# A nanobody against the UPF0102 protein DFJ65_1685

The target is the UPF0102 protein DFJ65_1685 from Dermacoccaceae, or possibly one domain of it. The site takes in the end of a helix, the loop that follows, and neighbouring strands. The binder is a nanobody of 116 residues.

Target sequence: MDEEMTRHRRSLGAQGEEIAADYLRSLDWSLLERNWRCNEGELDMIAYDCETGAVVAVEVKTRNTAHFGRPVEHVGQDKIDRVHRLVRRWLYEQGLFAREVRVDLIGIVLVDDAVVDLEHLRDIA

Starting nanobody: EVKLVESGGGLVQPGGSLRLSCAASGSLVSKMLVGWYRQTPGKQRDLVADIDPFGLIKYGDSVKGRFTISRDNTKNTVYLQMNSLKPEDTAVYYCYGPPTPDLDYWGQGTQVTVSS

The two are predicted to dock like this:
């Protein structure tokens, strides 16, 4: 019962991640991993940018209002650095060579289940 | 340990075709950046073509449109189909494949000679 209610309350984040996935597919990027976890943290998405040949950790921030700034404005350098380390750990665990590694942010504002803003910040550190 | 073995070189007339093979052992070509460099005496090795684990292919400008790289994961082998060969393509062709950014593995090289 409480898990059902918790899933409903988390549906904004899950909706945002599905929207981000569809957006990335519209760019012809491949989604390699979603919601990957290890003992040092987690990654929302790992994608392959076929234009540049980069393996990209994509972090998704979703809000139901634009109050107090854009969804992407609250991502600190410590988080970005950790995401860089996590995607390199993922590559090591998969045994895969990557030409480039990058971290991107996608910020989404949903109002009444409609996307009113989507911002994709590439190569944020 | 990774080992790369080239084959398929030889003598061919201008306009002809050759197919080079690079058989890998010790690692999977599906997980590596694998490709071909070529070298003429006294010059540095130039990229001919490579393919990464995700299928992205890069070609050197002088071979684009004439050469095709491909990968057969079941044979753990990378191929270079060379069409419309020119005398300028004469070189030793090396298979190259780093399984990680810190380790470079090179084959022994195979001679390609394009001469009338």
């Amino acid at each position: 019962m409480d898990e059902e209610m918790t899933r409903h309350r988390r549906s904004l984040g899950a909706q945002g991640e599905e929207i981000a996935a569809d957006y990335l597919r519209s760019l012809d990027w491949s989604l390699l991993e979603r919601n990957w976890r290890c003992n040092e943290g987690e990654l929302d998405m790992i994608a392959y940018d076929c234009e540049t040949g980069a393996v990209v950790a994509v972090e998704v921030k979703t809000r139901n209002t634009a109050h107090f700034g854009r969804p992407v404005e609250h991502v600190g350098q410590d988080k970005i650095d950790r995401v860089h380390r996590l995607v390199r750990r993922w590559l090591y665990e998969q045994g895969l060579f990557a030409r480039e590694v990058r971290v991107d942010l996608i910020g989404i504002v949903l109002v009444d289940d409609a996307v009113v803003d989507l911002e994709h910040l590439r190569d944020i550190a | 340990e990774v080992k790369l073995v080239e084959s398929g070189g030889g003598l061919v007339q201008p306009g002809g075709s050759l197919r080079l093979s690079c058989a890998a052992s010790g690692s999977l070509v599906s997980k590596m950046l694998v490709g071909w460099y070529r070298q003429t005496p006294g010059k540095q090795r130039d990229l001919v073509a490579d393919i990464d684990p995700f299928g992205l292919i890069k070609y050197g400008d002088s071979v684009k449109g004439r050469f095709t790289i491909s990968r057969d994961n079941t044979k753990n082998t990378v191929y270079l189909q060379m069409n419309s060969l020119k005398p300028e393509d004469t070189a030793v062709y090396y298979c190259y494949g780093p399984p990680t950014p810190d380790l470079d593995y090179w084959g022994q090289g195979t001679q390609v000679t394009v001469s009338s």

Numbering runs sequentially along each chain, without an antibody scheme. On the target, Q94 lies in the helix, G95, L96, F97 and R99 in the loop, and L32, Y48, G53 and V55 in strands. All structures and outcomes here come from a structural model, so they are plausible predictions that no measurement has confirmed.

## T100S

The binder's T100, in CDR3, makes no steady contact with the target. What happens when it becomes serine?

Computed binding stays about the same, and the starting design is kept. Serine makes no steady contact either, so the missing methyl group probably contributed little.

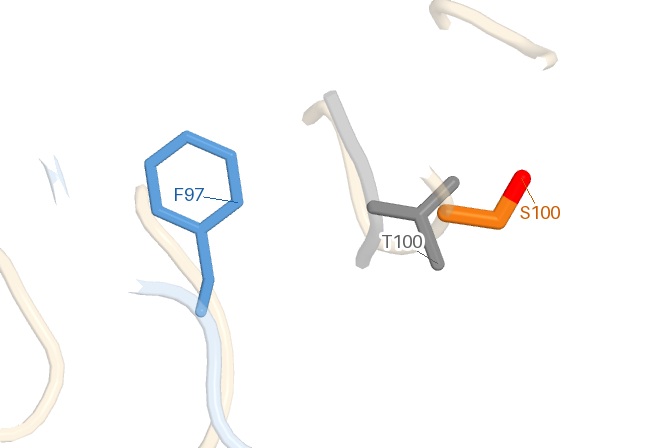
T100S near target F97, with the old side chain in gray, the new one in orange and target residues in blue, as in all close-ups. Only one of the repeated predictions is pictured each time, with dashes for its possible hydrogen bonds; the text goes by what most predictions agree on, which may be fewer bonds.

## L33F

The binder's L33, in CDR1, rests against target F97. How does phenylalanine fare there?

Predicted affinity falls, and leucine stays. The new ring touches target F97 and R99, while binder D52 stops packing against that arginine. The extra bulk may disturb how R99 sits.

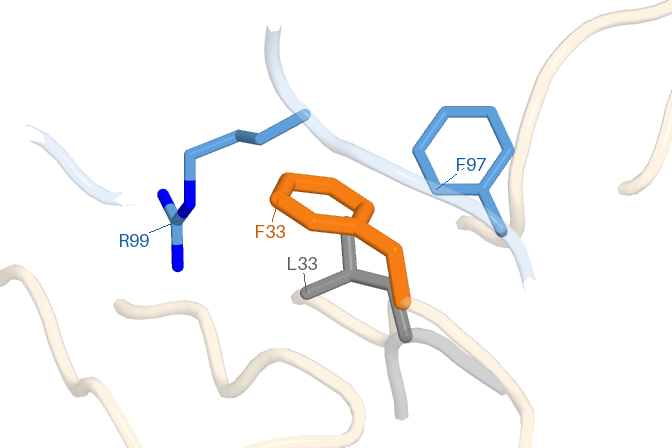
L33F with target F97 and R99.

## P53A

The binder's P53, in CDR2, also lies against target F97. What does alanine do in its place?

The variant scores about level with the starting design, which is retained. Alanine only grazes target L96 and F97, while binder L33 gains contact with target R99. The proline ring itself seems dispensable.

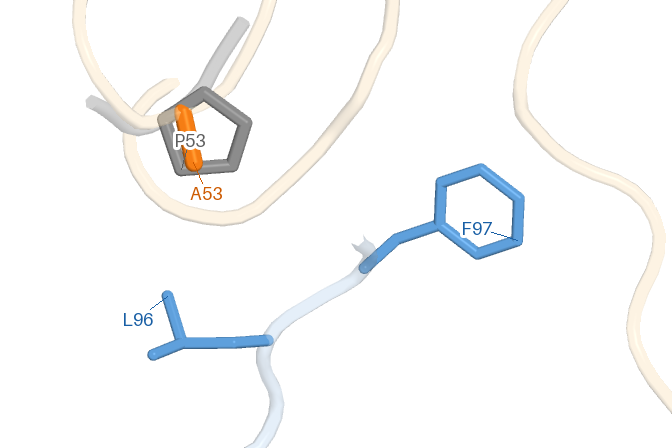
P53A with target L96 and F97.

## P53S

What if the same proline, in contact with target F97, becomes serine?

This substitution is predicted to destabilize the complex and is dropped. As with alanine, contact with target L96 and F97 is faint, and binder L33 reaches target R99. This time, however, binder K31 no longer packs against target G95, nor binder F54 against target L96. A polar hydroxyl probably suits these nonpolar surroundings less well than a methyl.

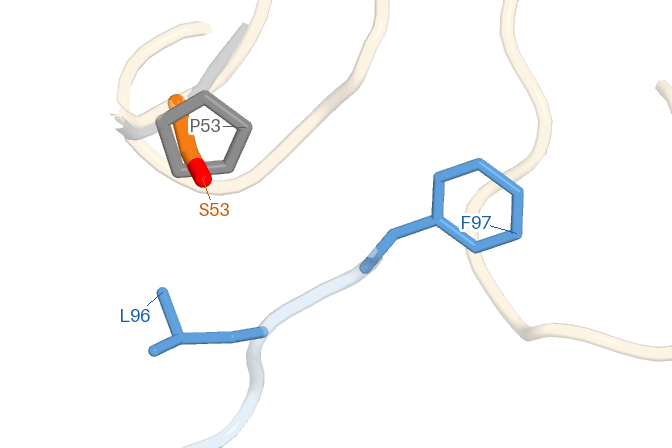
P53S with target L96 and F97.

## L33S/F54K

Binder L33 touches target F97, and binder F54, in CDR2, nestles among target L32, Y48, V55 and L96. What follows from serine and lysine at these positions?

Computed binding goes down sharply, and the variant is discarded. The model finds no reliable placement for it. Losing the leucine's surface and putting a charge into a hydrophobic patch could both be costly, but their effects cannot be separated.

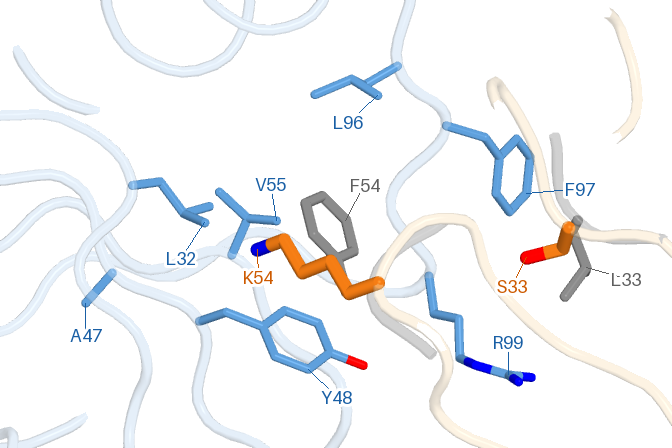
L33S/F54K laid onto the earlier design's pose, with target L32, Y48, V55, L96 and F97 among the residues drawn.

## D52Y

The binder's D52, in CDR2, hydrogen-bonds to target Y48 and lies against target R99, forming a salt bridge with it. How does tyrosine compare?

It scores far below the starting design, with no dependable bound arrangement, so aspartate stays. Tyrosine can form hydrogen bonds, but it is bulky and uncharged, and the lost salt bridge is a likely cause.

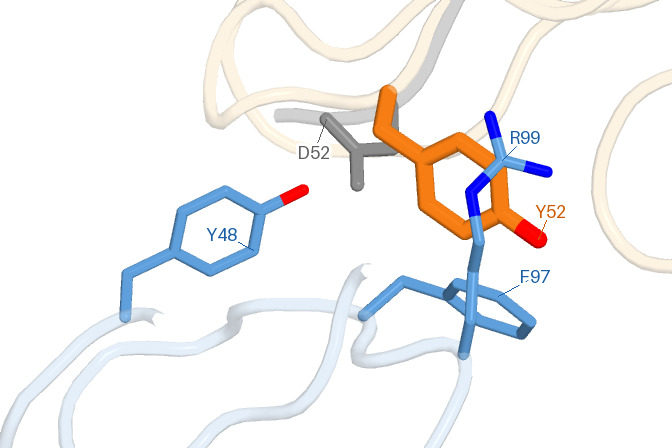
D52Y laid onto the earlier design's pose, with target Y48, F97 and R99.

## D52Q

What does glutamine do in place of this aspartate, the partner of target Y48 and R99?

Predicted affinity again falls steeply, the binder's position becomes uncertain, and the substitution is rejected. Glutamine is polar and smaller than tyrosine, which suggests that the missing negative charge matters beyond any crowding.

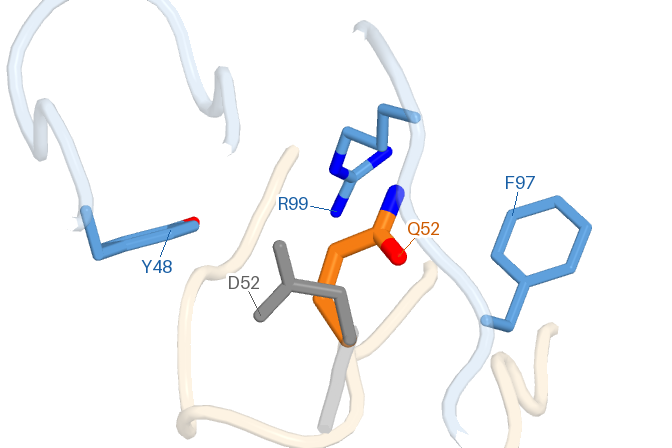
D52Q laid onto the earlier design's pose, with target Y48, F97 and R99.

## L33F/P53L

Binder L33 and P53 both touch target F97. What happens when they become phenylalanine and leucine together?

The pair scores below the starting design and is not kept. Binder F33 now meets target A98 and R99, binder L53 meets target L96, and binder M32 picks up target F97. Binder K31 loses its hydrogen bond to the backbone of target Q94 and its packing against G95, while binder F54 loses target V55. The larger side chains seem to shift the interface. L33F was unfavorable alone, so the part played by P53L is unclear.

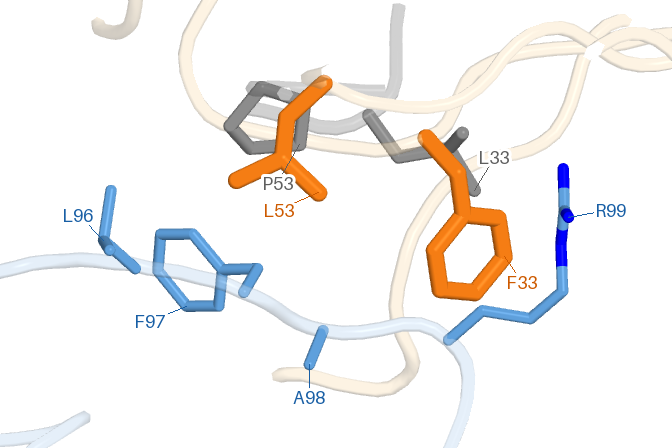
L33F/P53L with target L96, F97, A98 and R99.

## P98A/L103D

In the binder's CDR3, P98 sits against target F97, and L103 has no steady target contact. How do alanine and aspartate change things?

Computed binding goes up, making this the best design so far, and both substitutions carry forward. Binder A98 still contacts target F97, D103 has no steady partner on the target, and binder P53 gains contact with target L96. CDR3 may settle differently, but neither substitution can be credited alone.

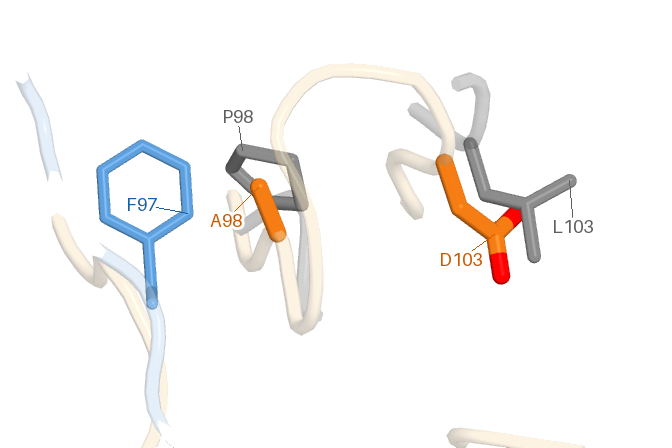
P98A/L103D with target F97.

## D52S

In the design carrying P98A/L103D, binder D52 still pairs with target Y48 and R99. What is the effect of serine?

It is predicted to destabilize the complex severely, leaving no trustworthy pose, and is set aside. Small, medium and large neutral side chains have now given the same result, pointing to a need for the carboxylate.

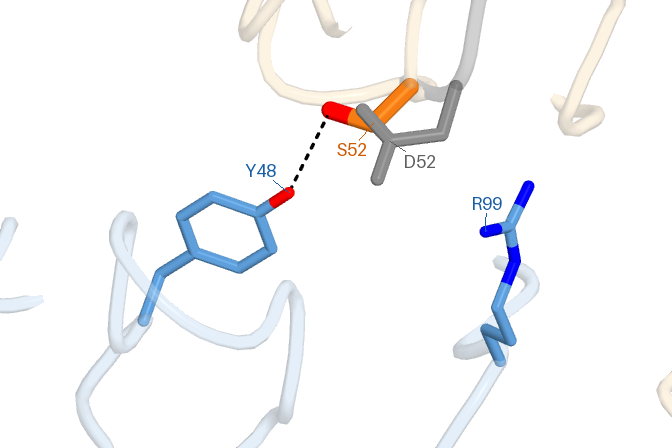
D52S with target Y48 and R99.

## P99R

The binder's P99, in CDR3, only brushes target L96 and F97. What does arginine do here?

Predicted affinity rises, and P99R joins the best design so far. The binder's new arginine touches those same residues just as lightly, so the contacts do not explain the gain.

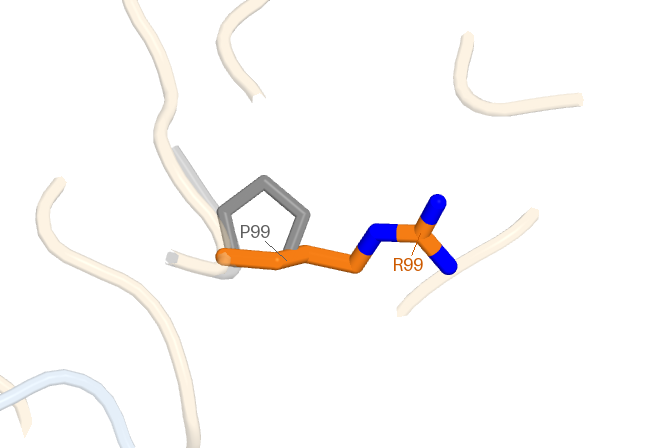
P99R in the binder, with no target residue close enough to be drawn.

## K58N

The binder's K58, in CDR2, lies against target R99, bringing two positive charges close. How does neutral asparagine compare?

Computed binding is essentially unchanged, and lysine stays. Asparagine makes only marginal contact with target R99. Relief from repulsion may be offset by lost packing.

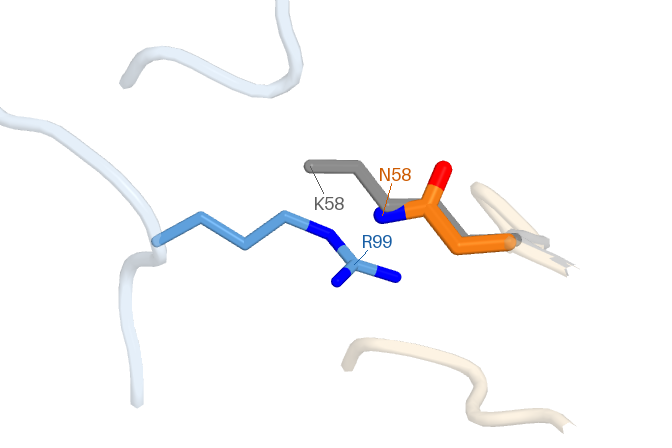
K58N with target R99.

## T100S with the altered CDR3

With P98A/P99R/L103D in place, binder T100 lightly touches target F97. What does serine do in this setting?

The variant scores about the same as the best design so far and is not adopted. Serine is just as peripheral to target F97, so the methyl group again appears unimportant.

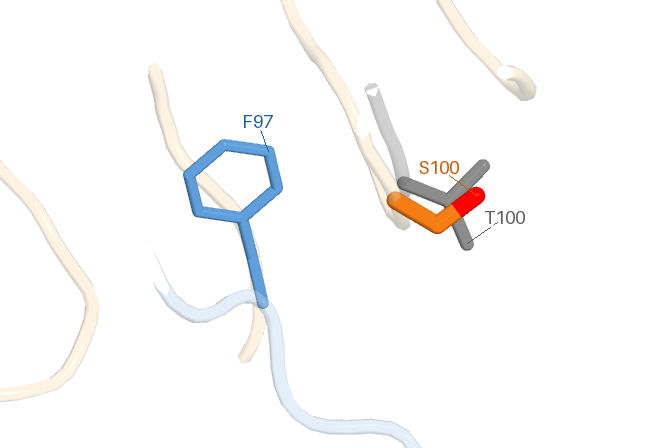
T100S with target F97.

## L33Y/F54K

Binder L33 still contacts target F97, and binder F54 still lies among target L32, Y48, V55 and L96. What comes of tyrosine and lysine here?

The variant scores far below the best design so far, cannot be placed with confidence, and is dropped. Both variants containing F54K fare this way, which casts suspicion on a charge in the hydrophobic patch. Each also changes position 33, however, so the lysine's own effect remains uncertain.

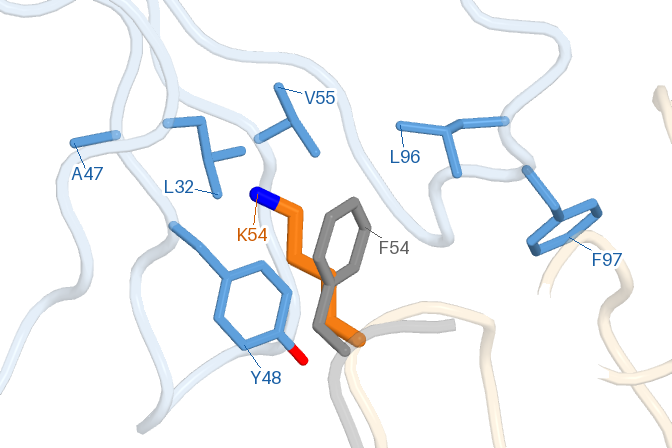
F54K from the L33Y/F54K variant, laid onto the earlier design's pose, with target L32, A47, Y48, V55, L96 and F97.

## L56G

The binder's L56, in CDR2, hydrogen-bonds through its backbone to target R99. What happens when glycine removes the side chain?

The substitution is predicted to stabilize the complex and is kept. The backbone hydrogen bond survives, and binder D52 now also packs against target Y48. Less bulk or a more flexible backbone may let CDR2 settle closer.

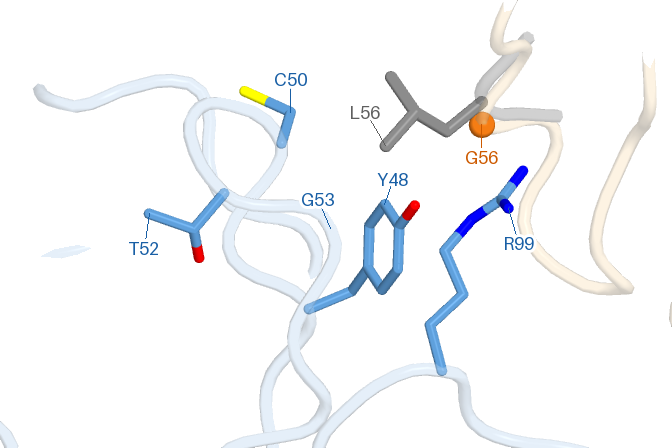
L56G with target Y48, C50, T52, G53 and R99.

## The final design

The best design overall carries L56G/P98A/P99R/L103D. It scores far above the starting nanobody, and its interface is modelled with confidence.

Final nanobody: EVKLVESGGGLVQPGGSLRLSCAASGSLVSKMLVGWYRQTPGKQRDLVADIDPFGGIKYGDSVKGRFTISRDNTKNTVYLQMNSLKPEDTAVYYCYGARTPDDDYWGQGTQVTVSS

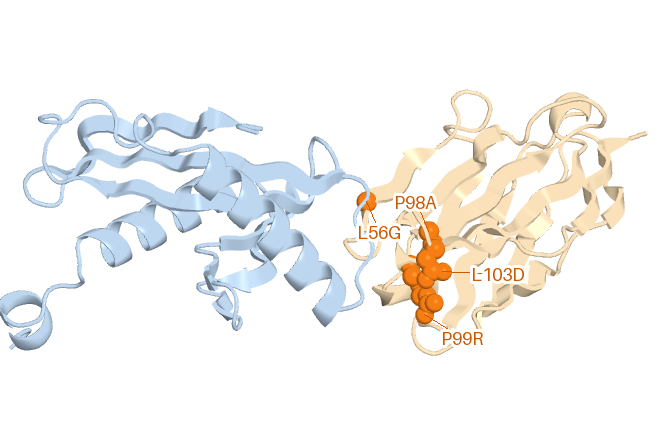
The final complex, with the target in pale blue, the binder in pale orange and the side chains that differ from the start as orange spheres.

## What this target wants from a binder

The predictions favor negative charge facing target R99. Binder D50 and D52 both form salt bridges with it, and D52 also hydrogen-bonds to target Y48. Nearby, glycine is preferred to leucine at binder position 56, whose backbone bonds to R99, while position 58 accepts lysine or asparagine.

The rest of the modelled interface is largely hydrophobic. Binder F54 covers target L32, Y48, V55 and L96, and binder L33, P53, A98 and P101 gather around target F97. Leucine is favored at 33, and proline or alanine at 53. Binder K31, never varied, hydrogen-bonds to the backbone of target Q94 and F97. In CDR3, the predictions favor A98 and D103 as a pair and arginine at 99, with either threonine or serine at 100.

The predictions argue against neutral replacements for binder D52, phenylalanine at 33, serine at 53 and, with less certainty about its individual effect, lysine at 54.